Substitutions in a minibinder against a DUF5063 domain-containing protein

The target was a DUF5063 domain-containing protein from Gammaproteobacteria.

Target sequence: MAATRSITTPNQAMASKPAHIKIQTAIDHFLSIVLNQEDKPEDLGILMSSLDELAYSVRLVGDEFDETDYLDPPETDYPAIRETIKKRFPTLDWYNMATHISEPNGETKLFLRDAIDDLVDIVSDLQKISWRFENTSEDDASWHFQWGYMNTWGRALRFLQLYLHDFWW

Starting binder sequence: MEEKLKELKYKLKQKKNLNKYYVEKYAKYSERLKEATKDPNSNKIILKTAIILVKDYKEDIKEVVELIKEVEEKLAEVEEEIKKQ

Co-folded model of the target and the binder:
């Protein structure tokens, strides 16, 4: 019986704190901070802390690779997410960034990034990873978490962190 | 030969993932460009950046699709060679 449920006796499900739980906790924490609509003041310090936690948790990903060809996660409603984030972090704005950070030296170009859009993209990618933890496999979800850090949401996160460091501090 | 097959399958998954990401971003910024073009009060920065991003993601899709074809061709060659063994 393949996809056998992880329905085991409850007493044995938490013998240790596996890496996958820590990754999901970091994702859930970030998503809660960015998407929460409660009447709380904007808190860039908490946002920065959640970004740090995300980046650190990537170190927990193992070398496993699930070859199964799973269905794709649901598509993101980008306008809805952007509206939510803009209400939550109204002081975030456009900021400067450069290309070719590591090389070649002297050929960098300045360009503009949108901090709200950076958060939207990170949220979109992480929601899809959460979906994979529930609907595919832990190895598949973890692989996409690390892949996205290397190729997509991780770059957005590092650019955003530099902006926050300069803007907030 | 088995190691080569595994390497090509892994590379293919990476490139297909990248393509899916680019296609999604192309759609996102194409819709943003459409909305910005309709609004006579549209912020110039929003319009300019949407134009650039649509163009860049379209080129990214073109490049990754070619890479996928190359990997698929190599994969087919390896699979055929294994079949002869």
């Amino acid at each position: 019986m393949a996809a056998t449920r992880s329905i085991t006796t409850p007493n044995q499900a938490m013998a240790s704190k596996p890496a996958h739980i820590k990754i999901q906790t970091a994702i859930d924490h970030f998503l809660s901070i960015v998407l929460n609509q409660e009447d709380k003041p904007e808190d860039l310090g908490i946002l920065m802390s959640s970004l740090d936690e995300l980046a650190y948790s990537v170190r927990l990903v193992g070398d496993e690779f699930d070859e199964t060809d799973y269905l794709d996660p649901p598509e993101t409603d980008y306008p809805a997410i952007r509206e939510t984030i803009k209400k939550r972090f109204p002081t975030l704005d456009w900021y400067n960034m450069a290309t070719h950070i590591s090389e070649p030296n002297g050929e960098t170009k300045l360009f503009l990034r949108d901090a709200i859009d950076d958060l939207v993209d990170i949220v979109s990618d992480l929601q899809k990873i959460s979906w994979r933890f529930e609907n595919t496999s832990e190895d598949d979800a973890s692989w996409h978490f690390q892949w996205g850090y290397m190729n997509t949401w991780g770059r957005a996160l590092r650019f955003l962190q530099l902006y926050l460091h300069d803007f907030w501090w | 030969m088995e190691e080569k097959l595994k390497e090509l399958k892994y590379k293919l998954k990476q490139k297909k993932n990248l393509n899916k990401y680019y296609v999604e971003k192309y759609a996102k910024y194409s819709e943003r460009l459409k909305e910005a073009t309709k609004d006579p009060n549209s912020n110039k920065i929003i319009l300019k950046t949407a134009i650039i991003l649509v163009k860049d993601y379209k080129e990214d899709i073109k490049e990754v699709v070619e890479l996928i074809k190359e990997v698929e061709e190599k994969l087919a060659e390896v699979e055929e060679e294994i079949k002869k063994q």

All structures and changes in binding described here were predicted by computer, and none was measured experimentally.

1. K13→P with L18→A, in the binder's first helix, ranked far worse than the starting design, which remained the template. K13 had lain against target F65 and W143, hydrogen-bonded to the D66 backbone and paired with D140; proline kept only F65. A18 still reached target W147, but binder Y10 lost W143. Proline probably also strained the helix, though the substitutions were not tested separately.

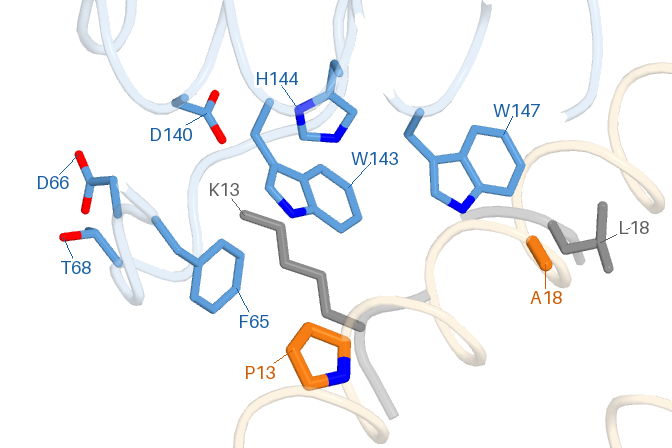
K13→P and L18→A near target F65, D140, W143 and W147, with old side chains in gray, new ones in orange and target residues in blue. In every panel, a dashed line is a polar contact in that particular model; a bond that most other predictions lack is treated as absent in the text.

2. K6→R with L18→W ranked better, and this candidate became the template. Leucine had contacted only target W147, whereas tryptophan extended to N151 and T152. R6, like the lysine, merely grazed target E67, although binder K9 gained a salt bridge there. The broad indole ring seemed the likelier contributor.

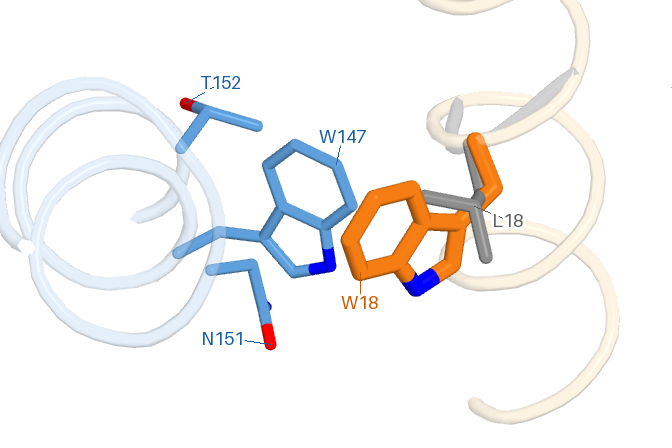
L18→W beside target W147, N151 and T152.

3. K20→M with R32→K was disfavored by the calculation. Methionine stayed against target D72 but could not form the lysine's salt bridge. K32 behaved like the arginine, pairing with target D117 close to the like-charged R82. Binder W18 also lost target T152, so the cost may have been spread along the helix.

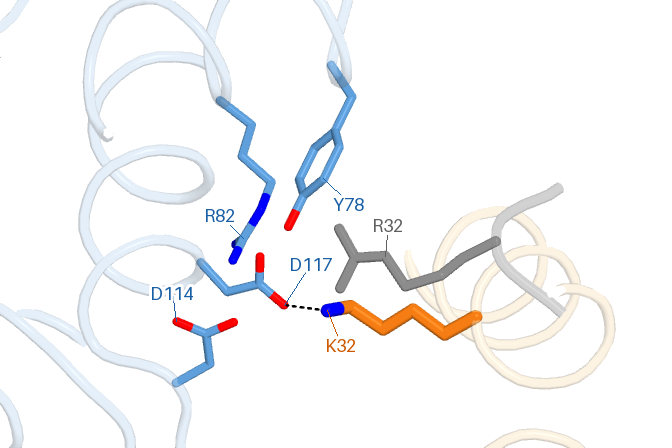
R32→K with target Y78, R82, D114 and D117.

4. Q14→E with K20→S was predicted to be beneficial, and both were carried into the template. E14 rested against target W143 as the glutamine had. Serine replaced the salt bridge to target D72 with a hydrogen bond, while binder K16 gained a salt bridge to target D69 and binder E24 a hydrogen bond to the target's T76 backbone. A short polar side chain may have let the helix settle against this acidic loop.

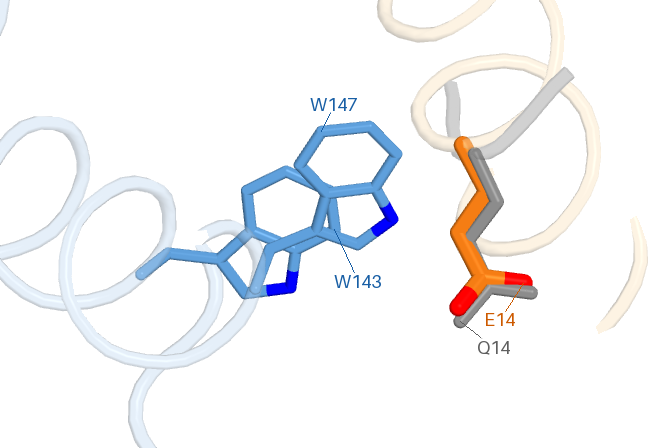
Q14→E beside target W143 and W147.

5. Y10→E with R32→L ranked lower than the template. Glutamate preserved the tyrosine's contacts with target F65 and W143, including the hydrogen bond to W143. Leucine gave up the salt bridge to target D117 and found no lasting partner, which made position 32 the more plausible source of the drop.

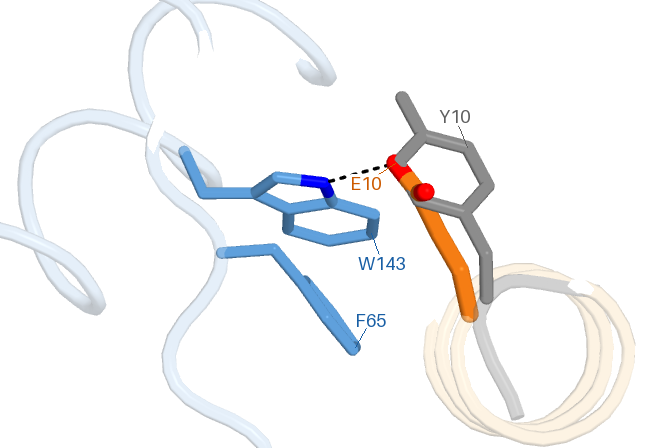
Y10→E with target F65 and W143.

6. E24→G with Y29→F was predicted to be deleterious. E24 had hydrogen-bonded to target T76 and Y78, leaned on the Y78 ring and paired with K128; glycine only brushed E75 and Y78. Phenylalanine lacked the hydroxyl that Y29 had offered to target D117. Binder S20 and K25 also lost their hydrogen bonds to target D72 and Y78.

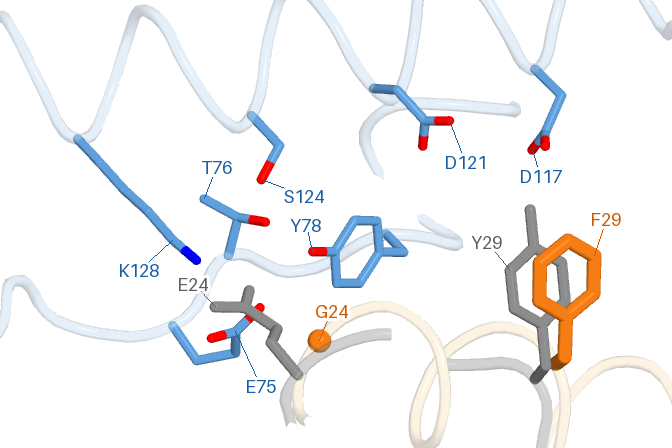
E24→G and Y29→F among target T76, Y78, D117 and K128.

7. N19→K with E24→G also ranked worse. Neither asparagine nor lysine at binder position 19 engaged the target persistently, while glycine again removed the links to target T76 and K128 and the hydrogen bond to Y78. With Y29 intact this time, the result pointed to the missing carboxylate, perhaps compounded by glycine's poor helix propensity.

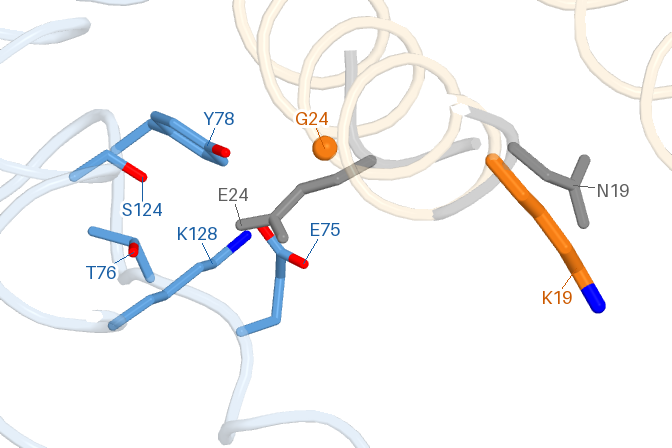
E24→G and N19→K, shown with target T76, Y78 and K128.

8. The calculation disfavored N17→E with S20→G. E17 kept the asparagine's hydrogen bond to target H144 and its contact with W147, and also rested against H144. Glycine lost the hydrogen bond to target D72. That loss offered the simplest explanation, although a penalty from the new charge could not be excluded.

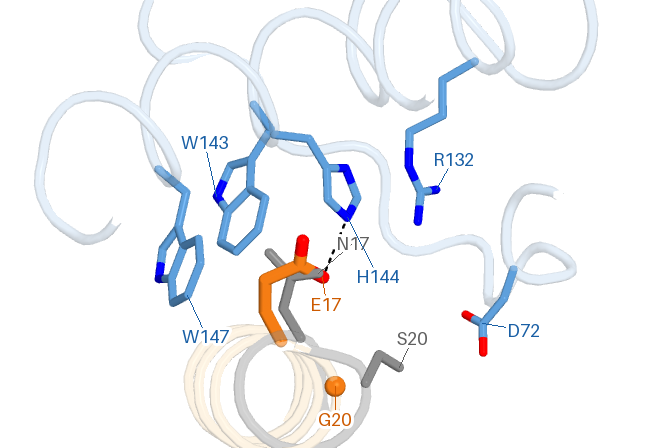
N17→E and S20→G near target D72, H144 and W147.

9. R6→K with E24→L ranked far lower. Position 6, restored to its starting residue, remained at the fringe near target E67. Leucine suits a helix but could not replace the glutamate's bonds to target T76, Y78 and K128, and it only skimmed E75 and S124. The site appeared to need polar chemistry as well as a stable helix.

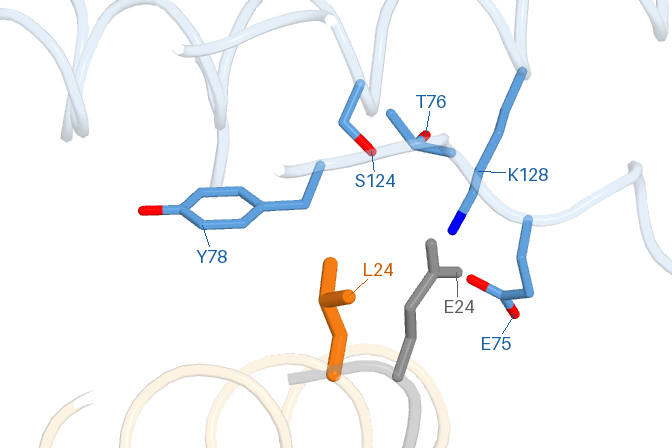
E24→L with target E75, T76, Y78, S124 and K128.

10. N17→L with Y21→D was predicted to be damaging. Leucine lay against target W143, H144 and W147 but forfeited the hydrogen bond to H144. D21 kept the tyrosine's contact with target T152 while placing a negative charge near D125. Either the lost bond or the repulsion could have been responsible, and binder K16 and S20 lost their bonds to the acidic loop too.

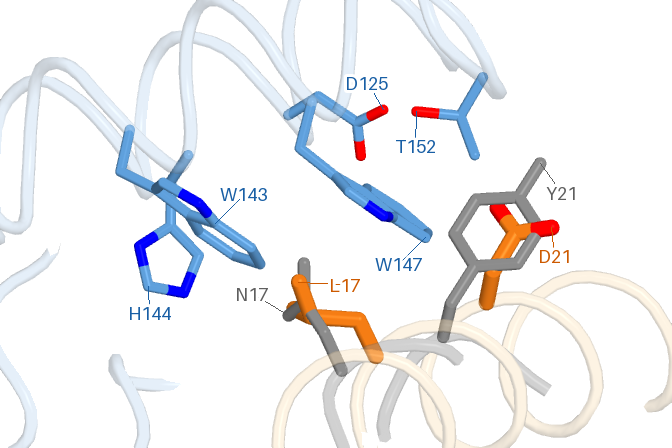
N17→L and Y21→D near target D125, H144, W147 and T152.

11. R6→E with E24→R ranked worse. E6 made only glancing contact with target F65 and E67. R24 met target S124 and formed a salt bridge with D125, but it abandoned T76 and Y78 and brought positive charge close to K128. The new ion pair apparently did not make up for the glutamate's network.

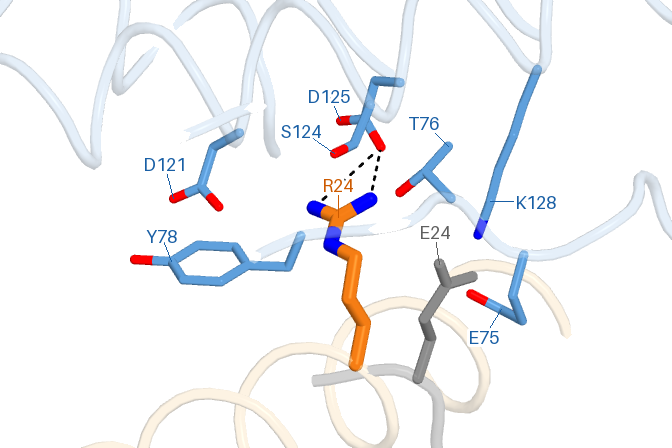
E24→R among target T76, Y78, S124, D125 and K128.

12. E14→K with R32→H was strongly disfavored by the calculation. Lysine still lay against target W143, but binder Y10 lost its hydrogen bond to that residue. Histidine, shorter than arginine and mostly neutral, scarcely reached target D117. The lost salt bridge and the charge reversal may both have mattered; the contacts did not fully explain so large a drop.

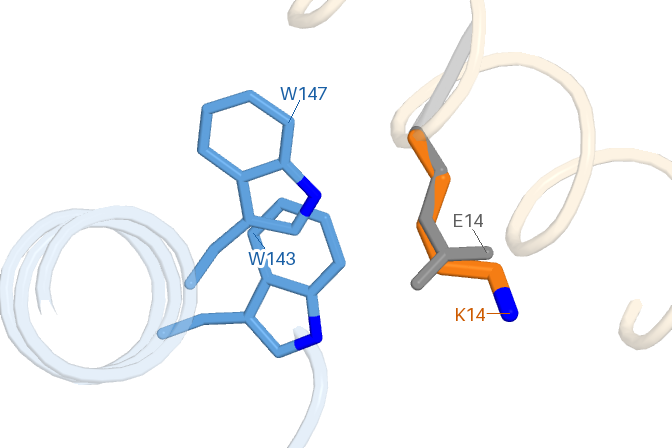
E14→K beside target W143 and W147.

13. Y10→L with I45→Y was predicted to be neutral, and the template was kept. Leucine covered target F65 and W143 without the tyrosine's hydrogen bond, suggesting that bond was dispensable. On the binder's second helix, tyrosine contacted target W94 and L112 just as isoleucine had, so the extra bulk found no new partner.

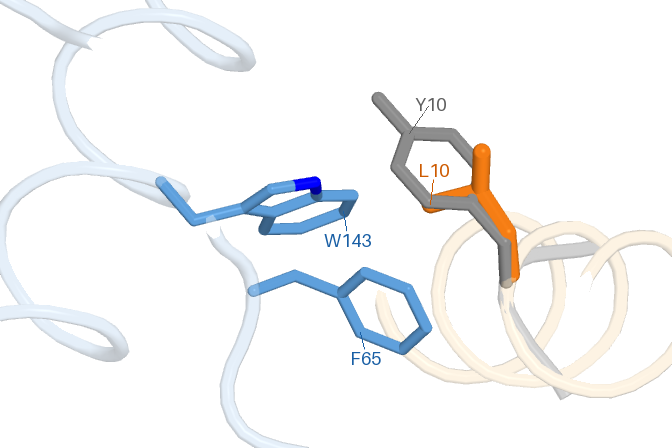
Y10→L with target F65 and W143.

14. E14→D with Y21→W ranked level with the template and was not retained. The shorter acid traded contact with target W143 for a hydrogen bond to W147, while tryptophan met target T152 as tyrosine had. Keeping the charge at one position and a large aromatic ring at the other seemed sufficient.

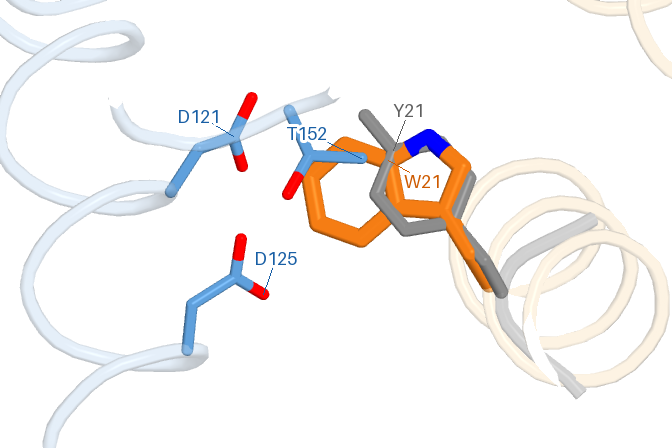
Y21→W with target D121, D125 and T152.

15. Y10→E with E24→D was predicted to be tolerated, without displacing the template. E10 again held the contacts with target F65 and W143. D24 lost target T76 but retained Y78 and K128, which suggested that these were the acid's important partners. The tolerance of E10 here also strengthened the case against R32→L in candidate 5.

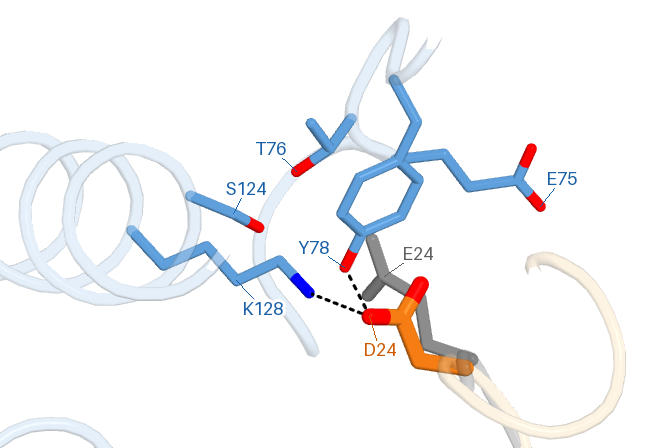
E24→D with target T76, Y78 and K128.

16. W18→F with Y21→F ranked lower. F18 reached target W147 and N151 but no longer T152, which F21 still contacted. Binder S20 and K25 lost their hydrogen bonds to target D72 and Y78. The smaller ring at 18 or the missing hydroxyl at 21 may have altered how the helix sat.

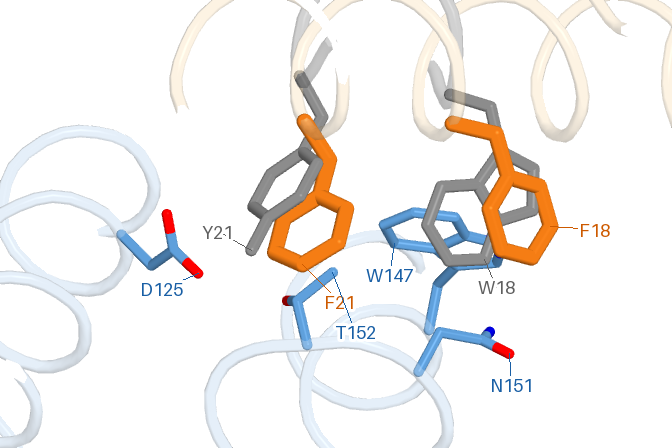
W18→F and Y21→F near target D125, W147, N151 and T152.

Candidate 4 was the best design overall. It carried K6→R, Q14→E, L18→W and K20→S, ranked better than the starting design and had a confidently predicted interface.

Final binder sequence: MEEKLRELKYKLKEKKNWNSYYVEKYAKYSERLKEATKDPNSNKIILKTAIILVKDYKEDIKEVVELIKEVEEKLAEVEEEIKKQ

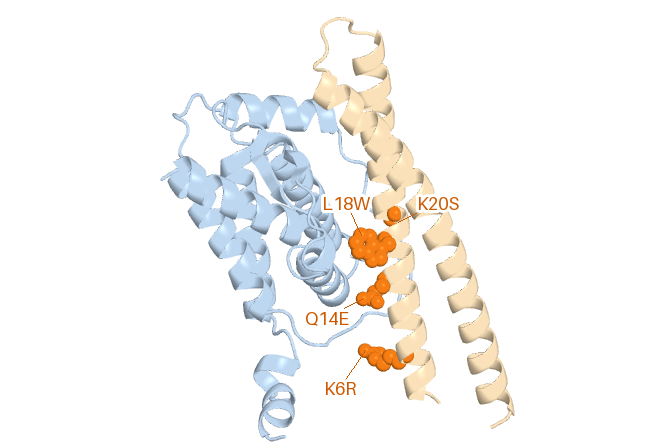
The whole final complex, with the target in pale blue, the binder in pale orange and side chains that differ from the start as orange spheres.

The predictions favored a binder whose first helix covered the target's aromatic patch and matched the charges beyond it, with the second helix resting against target W94 and L112. Because substitutions came in pairs, the preferences at single positions were inferences.

At the aromatic patch, the calculation favored tryptophan at binder 18 against target W147, N151 and T152, lysine at 13 beside target F65, W143 and D140, and asparagine at 17 for target H144. Binder 14 accepted either acid, 21 tyrosine or tryptophan, 10 tyrosine, leucine or glutamate, and 45 isoleucine or tyrosine.

Among the polar contacts, the clearest preference was an acid at binder 24 facing target Y78 and K128. Serine at 20 suited target D72, and arginine at 32 and tyrosine at 29 suited D117. Binder K25 and K28 paired with target D121, and K9 and K16 with E67 and D69, though none was varied. The predictions argued against proline or glycine in the contact helix, a nonpolar or basic residue at 24, a smaller side chain at 18, lysine at 14, an acid at 21 near target D125, and replacing R32.